# Design review: a helical minibinder on a SUI1 domain

The target is a SUI1 domain-containing protein from Sapindales, the domain family that includes the translation initiation factor eIF1. The binder is an 86-residue helical minibinder.

Target sequence: MVDLDVQIPSAFDPFSETKDSAPGAKGYVHLRVQQRNGKKCVTTVQGLREDFSYQKILKDLKKEFCCNGNVVQDKVMGKVLQLQGDQRMNVLNFLVKGKIVDKEQIKIHGF

Starting binder sequence: GDIEEAKKKLEKMKEMAEEMKDNPKDYEEDIEDINKELFDLDNYNDEIDDNEELMELVEEIYRLIGELERMIDELEFKEELEKKLQ

Predicted complex (target, then binder):
Amino acid sequence: MVDLDVQIPSAFDPFSETKDSAPGAKGYVHLRVQQRNGKKCVTTVQGLREDFSYQKILKDLKKEFCCNGNVVQDKVMGKVLQLQGDQRMNVLNFLVKGKIVDKEQIKIHGF
Amino acid sequence: GDIEEAKKKLEKMKEMAEEMKDNPKDYEEDIEDINKELFDLDNYNDEIDDNEELMELVEEIYRLIGELERMIDELEFKEELEKKLQ
């Protein structure tokens, strides 16, 4: 049955996660990108600790990435950072370099 | 139509941001509100994407917001330094 072992036992992508069962159940930080139209995309950062100063983090990200951004409050997701463009890798590097979040707690999602 | 409404909104945002330069720390929440509305218009409103005049207004307001944020950072740094020298 060699040809039928095409399946890898851990077939799921550890960086691609389904929805959390409940808000705040895990301390994962989710980096997503959404295509607004053919010209624009927005990166979202969800799941940072609620005691962080999101406006301060946003100011630093805007300066470091030379991009525009915003903080929104979502009833289910809590506070979410929005950044113009695909900033997923830049955000990953910023959070890990600053020791704000462990790399293992960051989930990167695609388009 | 929607273009004229967007222009009026952007011109008002610009005017408000200019007035905040007198006392930027008093307007931190208002600056955040303008940034939110501007970001939504810039990234979630397709009607202004091809309008050069409106996009220039958007860029100008972003520059004003950045200036206000820098002024606030400088004021906060001065306050910290003054405390340290006491």

Structures and binding effects here are all computed predictions; nothing has been measured in a laboratory.

## The site

The binder covers a strand surface on the target (Q34 to V42, G69 to V72, Q82 to Q84), the loop residue N68, and a helix carrying Q55, K59, K62 and K63. Binder helix 2 supplies most of the contacts. In the starting model, F39 lies against V42, N68, G69, N70, Q82 and L83, while the N35 side chain hydrogen-bonds to the backbone of G69. D42 pairs with K40, and Y44 reaches R36, V42 and Q82. Helix 3 adds D46 and D49, near N37 and K40. Helix 4 places Y62 on N68, and E69 and D73 among the helix lysines.

## Q55, N70 and the V42 strand

The first variant combines E32D, N43F and E69I. In the starting design, E32 rests on Q55, N43 touches V42 and hydrogen-bonds to Q84, and E69 contacts K59 and forms a salt bridge with K62. As a result of these edits, predicted affinity toward the target is lost, by a large margin, and the start remains the incumbent. The model gives no reliable placement for the new side chains. One plausible factor is that E69I removes a negative charge facing lysines, but the three edits cannot be separated.

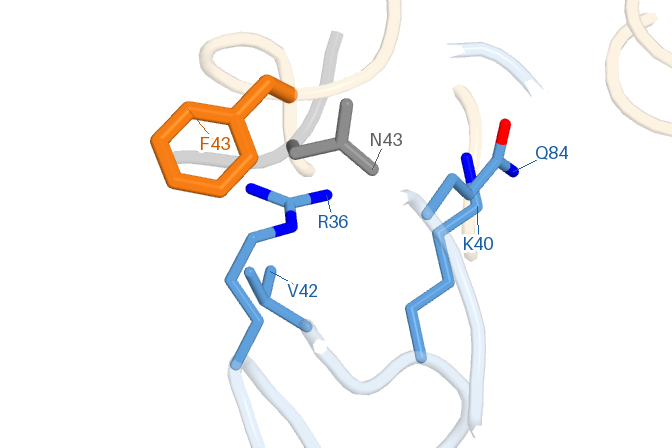
Close-up of N43F near target residues R36, K40, V42 and Q84, with the old side chain in gray, the new one in orange and the target's residues in blue. Only one of the repeated predictions is pictured each time, with dashes for its possible hydrogen bonds; some don't hold up in repeat predictions, and the text doesn't count them.

The next variant carries E32Y, K36H and K84L. E32 still sits on Q55, K36 lies against N70, and K84 has no steady contact with the target. The three edits leave the binder's predicted hold on the target tighter than the running best, so all three are carried forward. Y32 keeps the Q55 contact, and H36 both touches N70 and hydrogen-bonds to it; L84 still contacts nothing steadily. D73 gives up its salt bridge with K63 but keeps the one with K59. The added N70 hydrogen bond may contribute, though the gain belongs to the set.

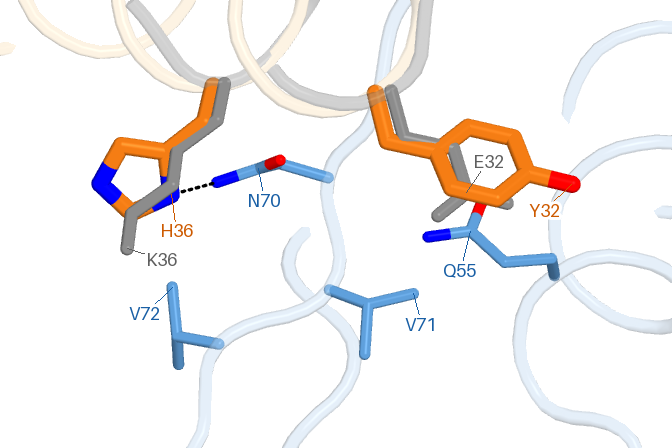
Close-up of K36H and E32Y near target residues Q55, N70, V71 and V72.

## The F39 contact and the N37 edge

Now E28Y, F39N and D46Y are made together. E28 has no steady target contact, F39 covers V42, N68, G69, N70, Q82 and now Q84, and D46 hydrogen-bonds to N37. After these edits, the binder is predicted to hold on to the target far more loosely than the running best does, and the incumbent stands. No trustworthy pose emerges, so the new contacts are unknown. Asparagine is smaller and more polar than phenylalanine and probably covers this surface poorly, but the other two edits may share the blame.

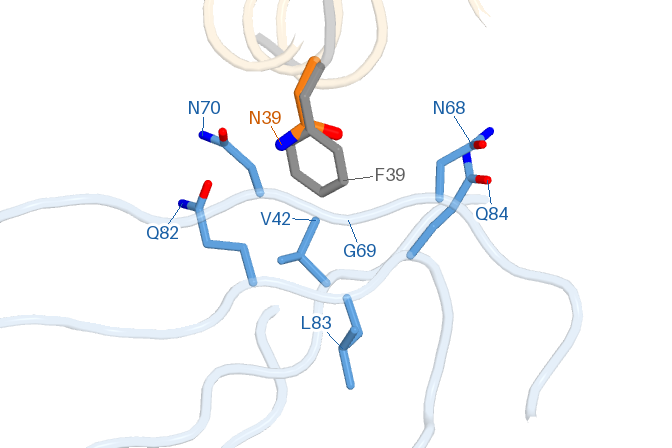
Close-up of F39N, laid onto the earlier design's pose, near target residues V42, N68, G69, N70, Q82, L83 and Q84.

Another variant joins N43W, Y44L and D46H. In the incumbent, N43 touches V42, hydrogen-bonds to Q84 through its side chain and to R36 through its backbone; Y44 lies on R36, and D46 hydrogen-bonds to N37. This variant, modelled in complex with the target, is seemingly a much weaker binder, and none of its edits is kept. The new side chains have no dependable placement. Tryptophan's bulk at position 43 is one possible problem, but the contacts do not settle which edit matters.

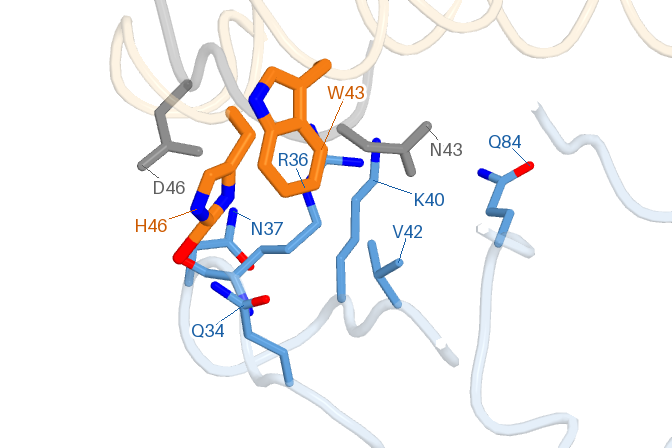
Close-up of N43W and D46H near target residues Q34, R36, N37, K40, V42 and Q84.

## K40, N68 and G69

D42H is tested alone. D42 forms a salt bridge with K40, hydrogen-bonds to the same lysine through its backbone, and also hydrogen-bonds to Q84. Following D42H, the binder–target complex shows impaired predicted binding, a plain loss, and the incumbent keeps D42. H42 retains only a hydrogen bond to K40. The likely reason is charge: histidine does not offer the lysine aspartate's negative charge.

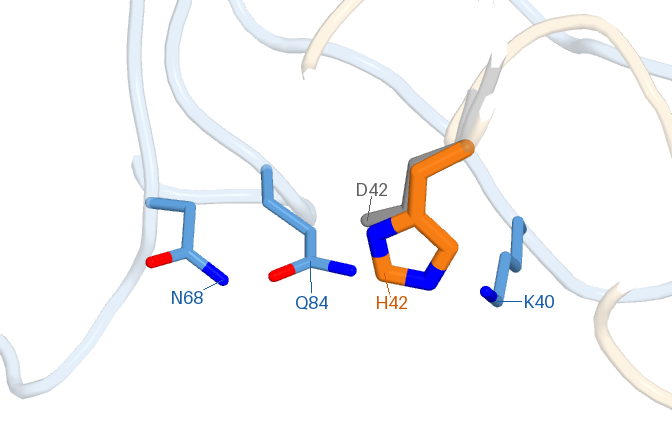
Close-up of D42H near target residues K40, N68 and Q84.

F39M, also alone, replaces the ring that spans V42, N68, G69, N70, Q82 and Q84. As a result of F39M, predicted affinity is lost, again by a large margin, and F39 stays. The modelled pose is too uncertain to list contacts for M39. Methionine is apolar but lacks a flat aromatic face, which is probably what this broad surface misses.

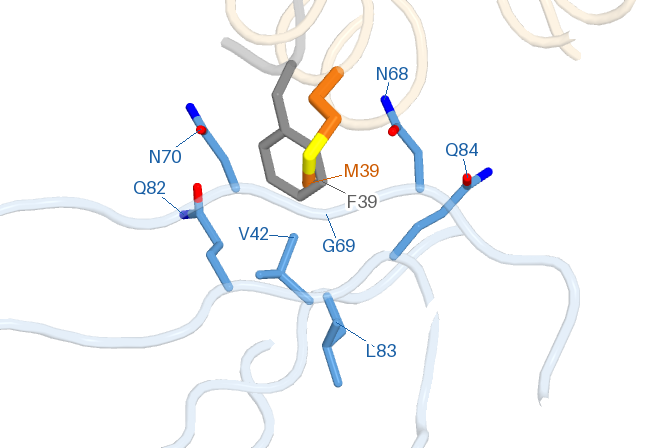
Close-up of F39M near target residues V42, N68, G69, N70, Q82, L83 and Q84.

N35F changes the residue whose side chain hydrogen-bonds to the backbone of G69. This single edit leaves the predicted hold on the target much looser than the running best, and N35 remains. The model does not place F35 with confidence. Phenylalanine cannot make that hydrogen bond and is far bulkier, so either property could explain the loss.

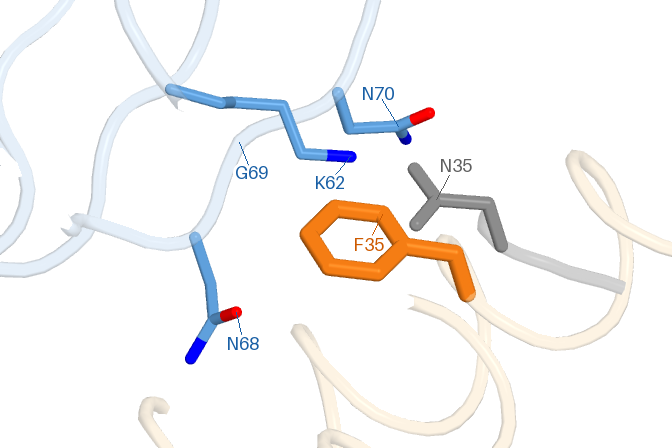
Close-up of N35F near target residues K62, N68, G69 and N70.

## N70, Q84 and K59

The next variant unites H36N, N43Q and D73Y. H36 touches and hydrogen-bonds to N70, N43 has its contacts with R36, V42 and Q84, and D73 forms a salt bridge with K59. After these edits, the binder is expected to hold on far more loosely than the running best does, and the incumbent is unchanged. With no reliable pose, the fate of each contact is unknown. Tyrosine at 73 removes a negative charge opposite K59, a likely but unisolated cost.

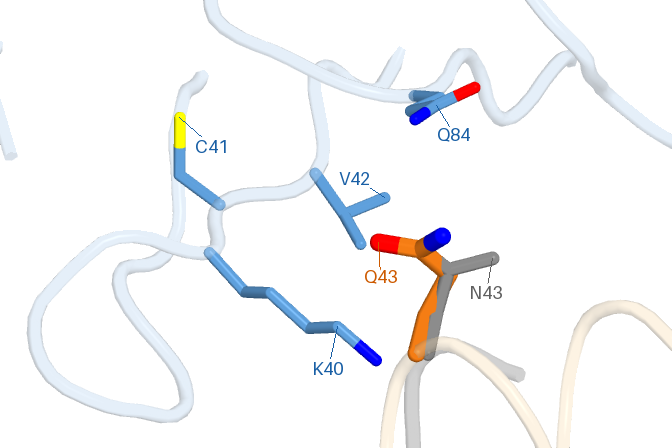
Close-up of N43Q near target residues K40, C41, V42 and Q84.

A further variant makes N35V, H36M and D73Q. The old residues hydrogen-bond to the G69 backbone, hydrogen-bond to N70 and pair with K59, respectively. Modelled in complex with the target, this variant is seemingly a much weaker binder, and it is set aside. Its new contacts cannot be read with confidence. Valine and methionine side chains cannot replace the hydrogen bonds to G69 and N70, which may explain part of the loss.

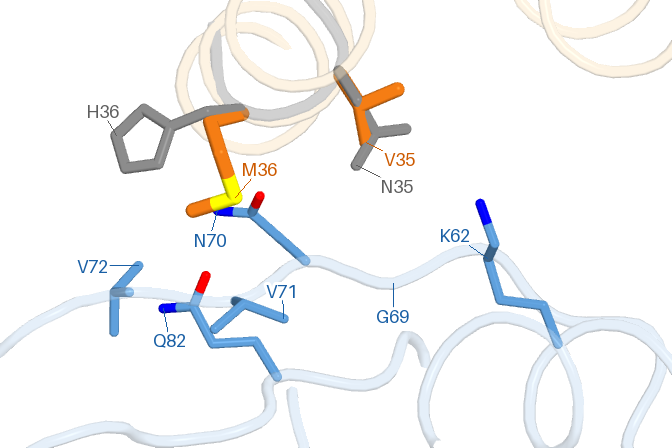
Close-up of H36M and N35V, laid onto the earlier design's pose, near target residues K62, G69, N70, V71, V72 and Q82.

F39L returns to the phenylalanine over V42, N68, G69, N70, Q82 and Q84, this time as a single edit to leucine. Following F39L, the complex shows badly impaired predicted binding, and F39 is retained. No firm placement is available for L39. Leucine keeps the greasy character but not the ring, which again suggests that apolarity alone is insufficient.

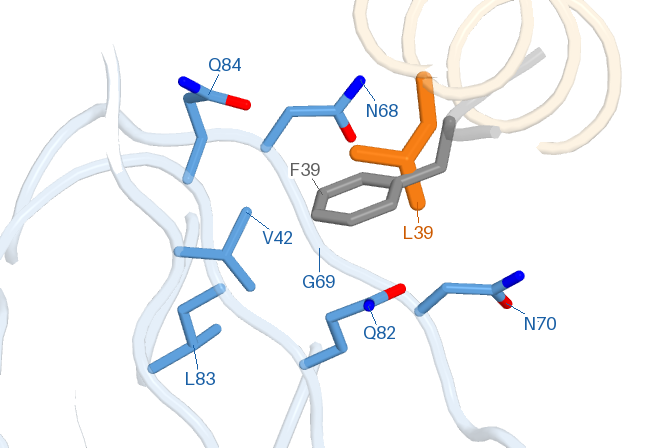
Close-up of F39L near target residues V42, N68, G69, N70, Q82, L83 and Q84.

## V42 and the F39 surface

N43M is made alone, at the residue that touches V42 and hydrogen-bonds to Q84, with its backbone bonded to R36. As a result of N43M, predicted affinity toward the target is gained, and M43 joins the incumbent. M43 lies against K40, V42 and Q84, and the backbone hydrogen bond to R36 survives. The side-chain hydrogen bond to Q84 goes, as does D42's. Methionine's longer apolar chain probably repays this by covering more of the strand.

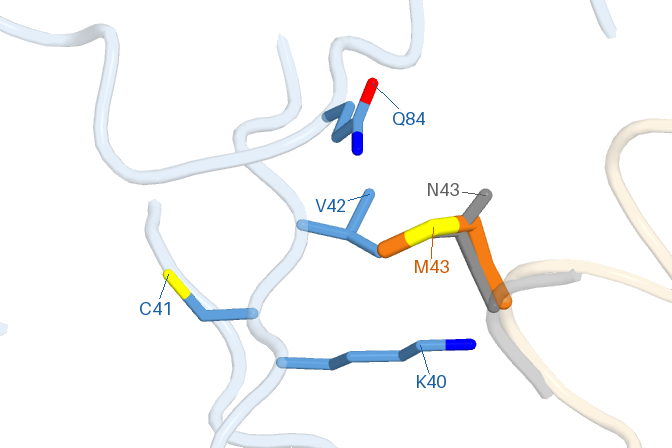
Close-up of N43M near target residues K40, C41, V42 and Q84.

From this incumbent, one variant combines Y32F, F39L and D73Q. Y32 sits on Q55, F39 covers V42, N68, G69, N70 and Q82, and D73 pairs with K59. The edits leave the predicted hold much looser than the running best, and none is adopted. The pose is again unreliable. F39L alone was already costly in the earlier background, so it is a reasonable suspect, while the effects of Y32F and D73Q remain unresolved.

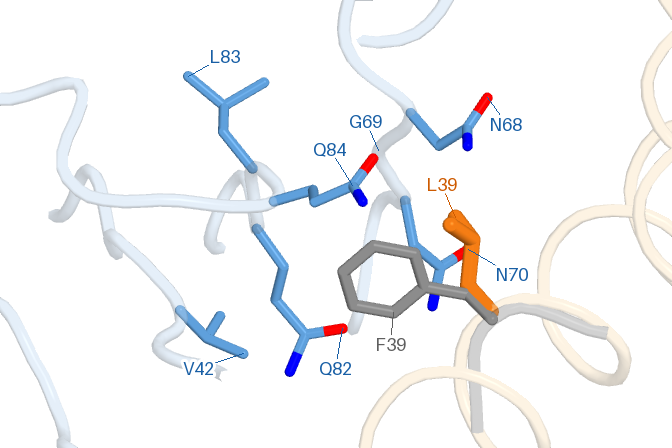
Close-up of F39L, laid onto the earlier design's pose, near target residues V42, N68, G69, N70, Q82, L83 and Q84.

F39A trims the same phenylalanine to a methyl group, with no other edit. After F39A, the binder is predicted to hold on to the target far more loosely than the running best does, and F39 stays. The model finds no settled pose. Alanine is simply too small to fill the ring's place, the likely reason here.

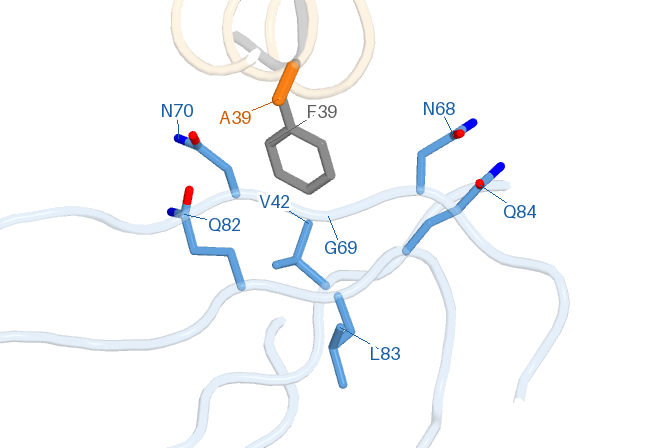
Close-up of F39A, laid onto the earlier design's pose, near target residues V42, N68, G69, N70, Q82, L83 and Q84.

## From G69 to the lysines

The following variant has N35Q, Y44R and D49E. N35 holds the G69 backbone, Y44 lies on R36, and D49 hydrogen-bonds to N37 and forms a salt bridge with K40. This variant, modelled in complex with the target, is seemingly a weaker binder, a plain loss, and the incumbent stands. Q35 turns to Q55 and K62 instead of G69, R44 makes only slight contact with R36 and N37, and E49 keeps K40 but loses N37. F39 gains a contact with L83. Placing arginine beside R36 sets like charges together, a possible cost among three edits.

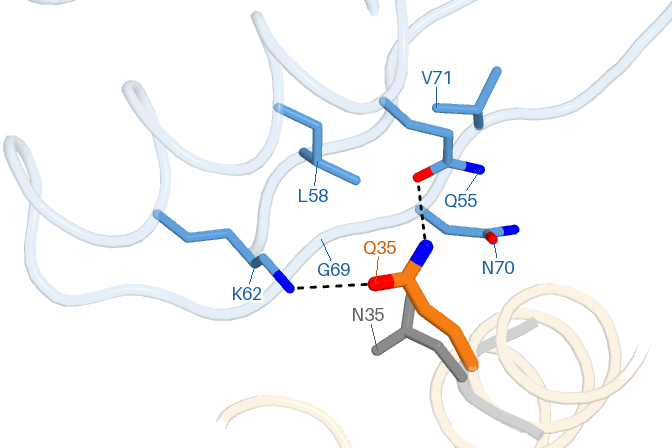
Close-up of N35Q near target residues Q55, L58, K62, G69, N70 and V71.

D42E, Y62S and D73Y come next as a set. D42 pairs with K40 through both charge and backbone, Y62 covers N68, and D73 pairs with K59. Following these edits, the complex shows severely impaired predicted binding, and the incumbent is kept. E42 retains the backbone hydrogen bond to K40, but its listed side-chain partner is N68. S62 and Y73 have only marginal contact with N68 and K59, and E69 loses its contact with K59, while F39 gains L83. The loss of two salt bridges to lysines is a likely contributor.

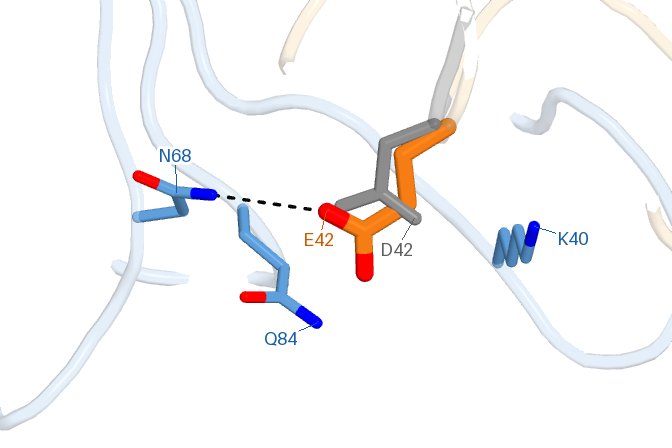
Close-up of D42E near target residues K40, N68 and Q84.

## Q82, K63 and the Q34 edge

This variant brings together D40Q, N45W and R70D, at three positions without steady target contact in the incumbent. As a result of these edits, predicted affinity is gained, and all three are carried forward. Q40 hydrogen-bonds to Q82, D70 forms a salt bridge with K63, and W45 still has no steady contact. The pose shifts: Y44 gains a hydrogen bond to Q34, while D49 loses its bond to N37. Replacing arginine with aspartate near K63 turns repulsion into attraction, a plausible part of the gain, though the edits are not separated.

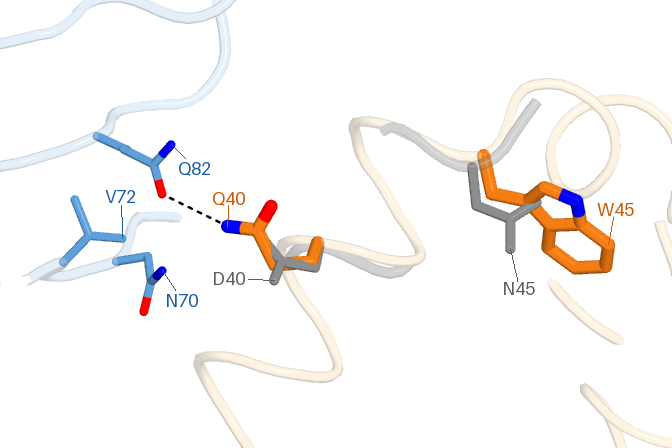
Close-up of D40Q and N45W near target residues N70, V72 and Q82.

In the last variant, F39Y, Y44L and D49V are combined. F39 covers V42, N68, G69, N70 and Q82; Y44 touches Q34 and R36 and hydrogen-bonds to Q34 and Q82; D49 pairs with K40. The edits leave the predicted hold on the target much looser than the running best, and they are rejected. No dependable pose shows the new contacts. Leucine cannot make Y44's side-chain hydrogen bonds and valine cannot pair with K40, so the loss need not come from F39Y.

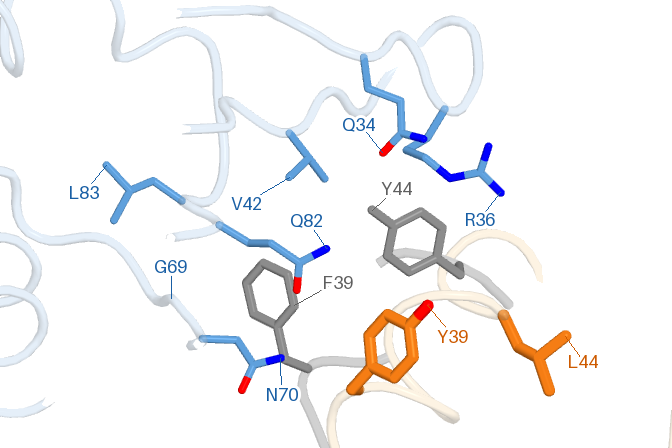
Close-up of F39Y and Y44L, laid onto the earlier design's pose, near target residues Q34, R36, V42, G69, N70, Q82 and L83.

## The assembled interface

The overall best is therefore the incumbent carrying E32Y, K36H, D40Q, N43M, N45W, R70D and K84L. It is predicted to bind far better than the start, with a confident modelled interface.

Final binder sequence: GDIEEAKKKLEKMKEMAEEMKDNPKDYEEDIYDINHELFQLDMYWDEIDDNEELMELVEEIYRLIGELEDMIDELEFKEELEKLLQ

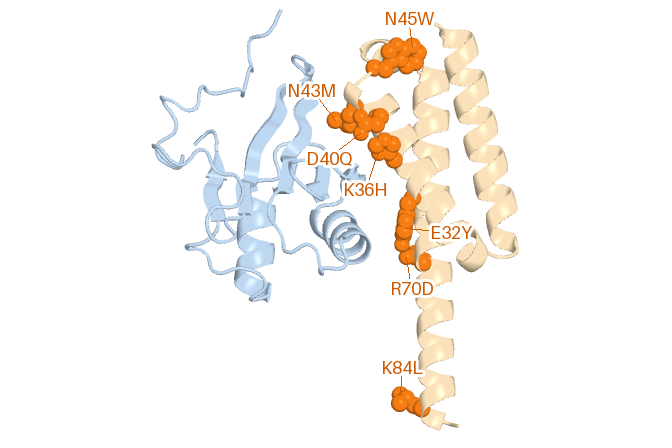
The whole final complex, with the target in pale blue, the binder in pale orange and the side chains that differ from the start as orange spheres.

## What this target wants from a binder

The predictions favor a phenylalanine at binder position 39, over V42, N68, G69, N70 and Q82. Methionine, leucine and alanine each cost a great deal alone; asparagine and tyrosine appear only in losing combinations. Position 35 favors asparagine, which reaches the G69 backbone. Phenylalanine fails there alone, while the evidence against valine and glutamine is confounded.

Position 43 favors methionine along K40, V42 and Q84. That is no license for any larger side chain: phenylalanine, tryptophan and glutamine all sit in losing sets. Beside it, D42 suits K40, and histidine is a poorer substitute. Y44 serves the Q34, R36 and Q82 edge, with leucine and arginine doubtful.

Around the target's lysines, the models favor acids: D49 at K40, E69 at K59 and K62, D70 at K63, and D73 at K59. Avoid giving up these charges without a clear replacement, although the evidence on helix 4 comes only from combined edits. Y32, H36 and Q40 are sensible polar partners for Q55, N70 and Q82, but their separate contributions are unknown, as are those of W45 and L84, which show no steady contact. D46 at N37 and Y62 at N68 are best kept until tested alone.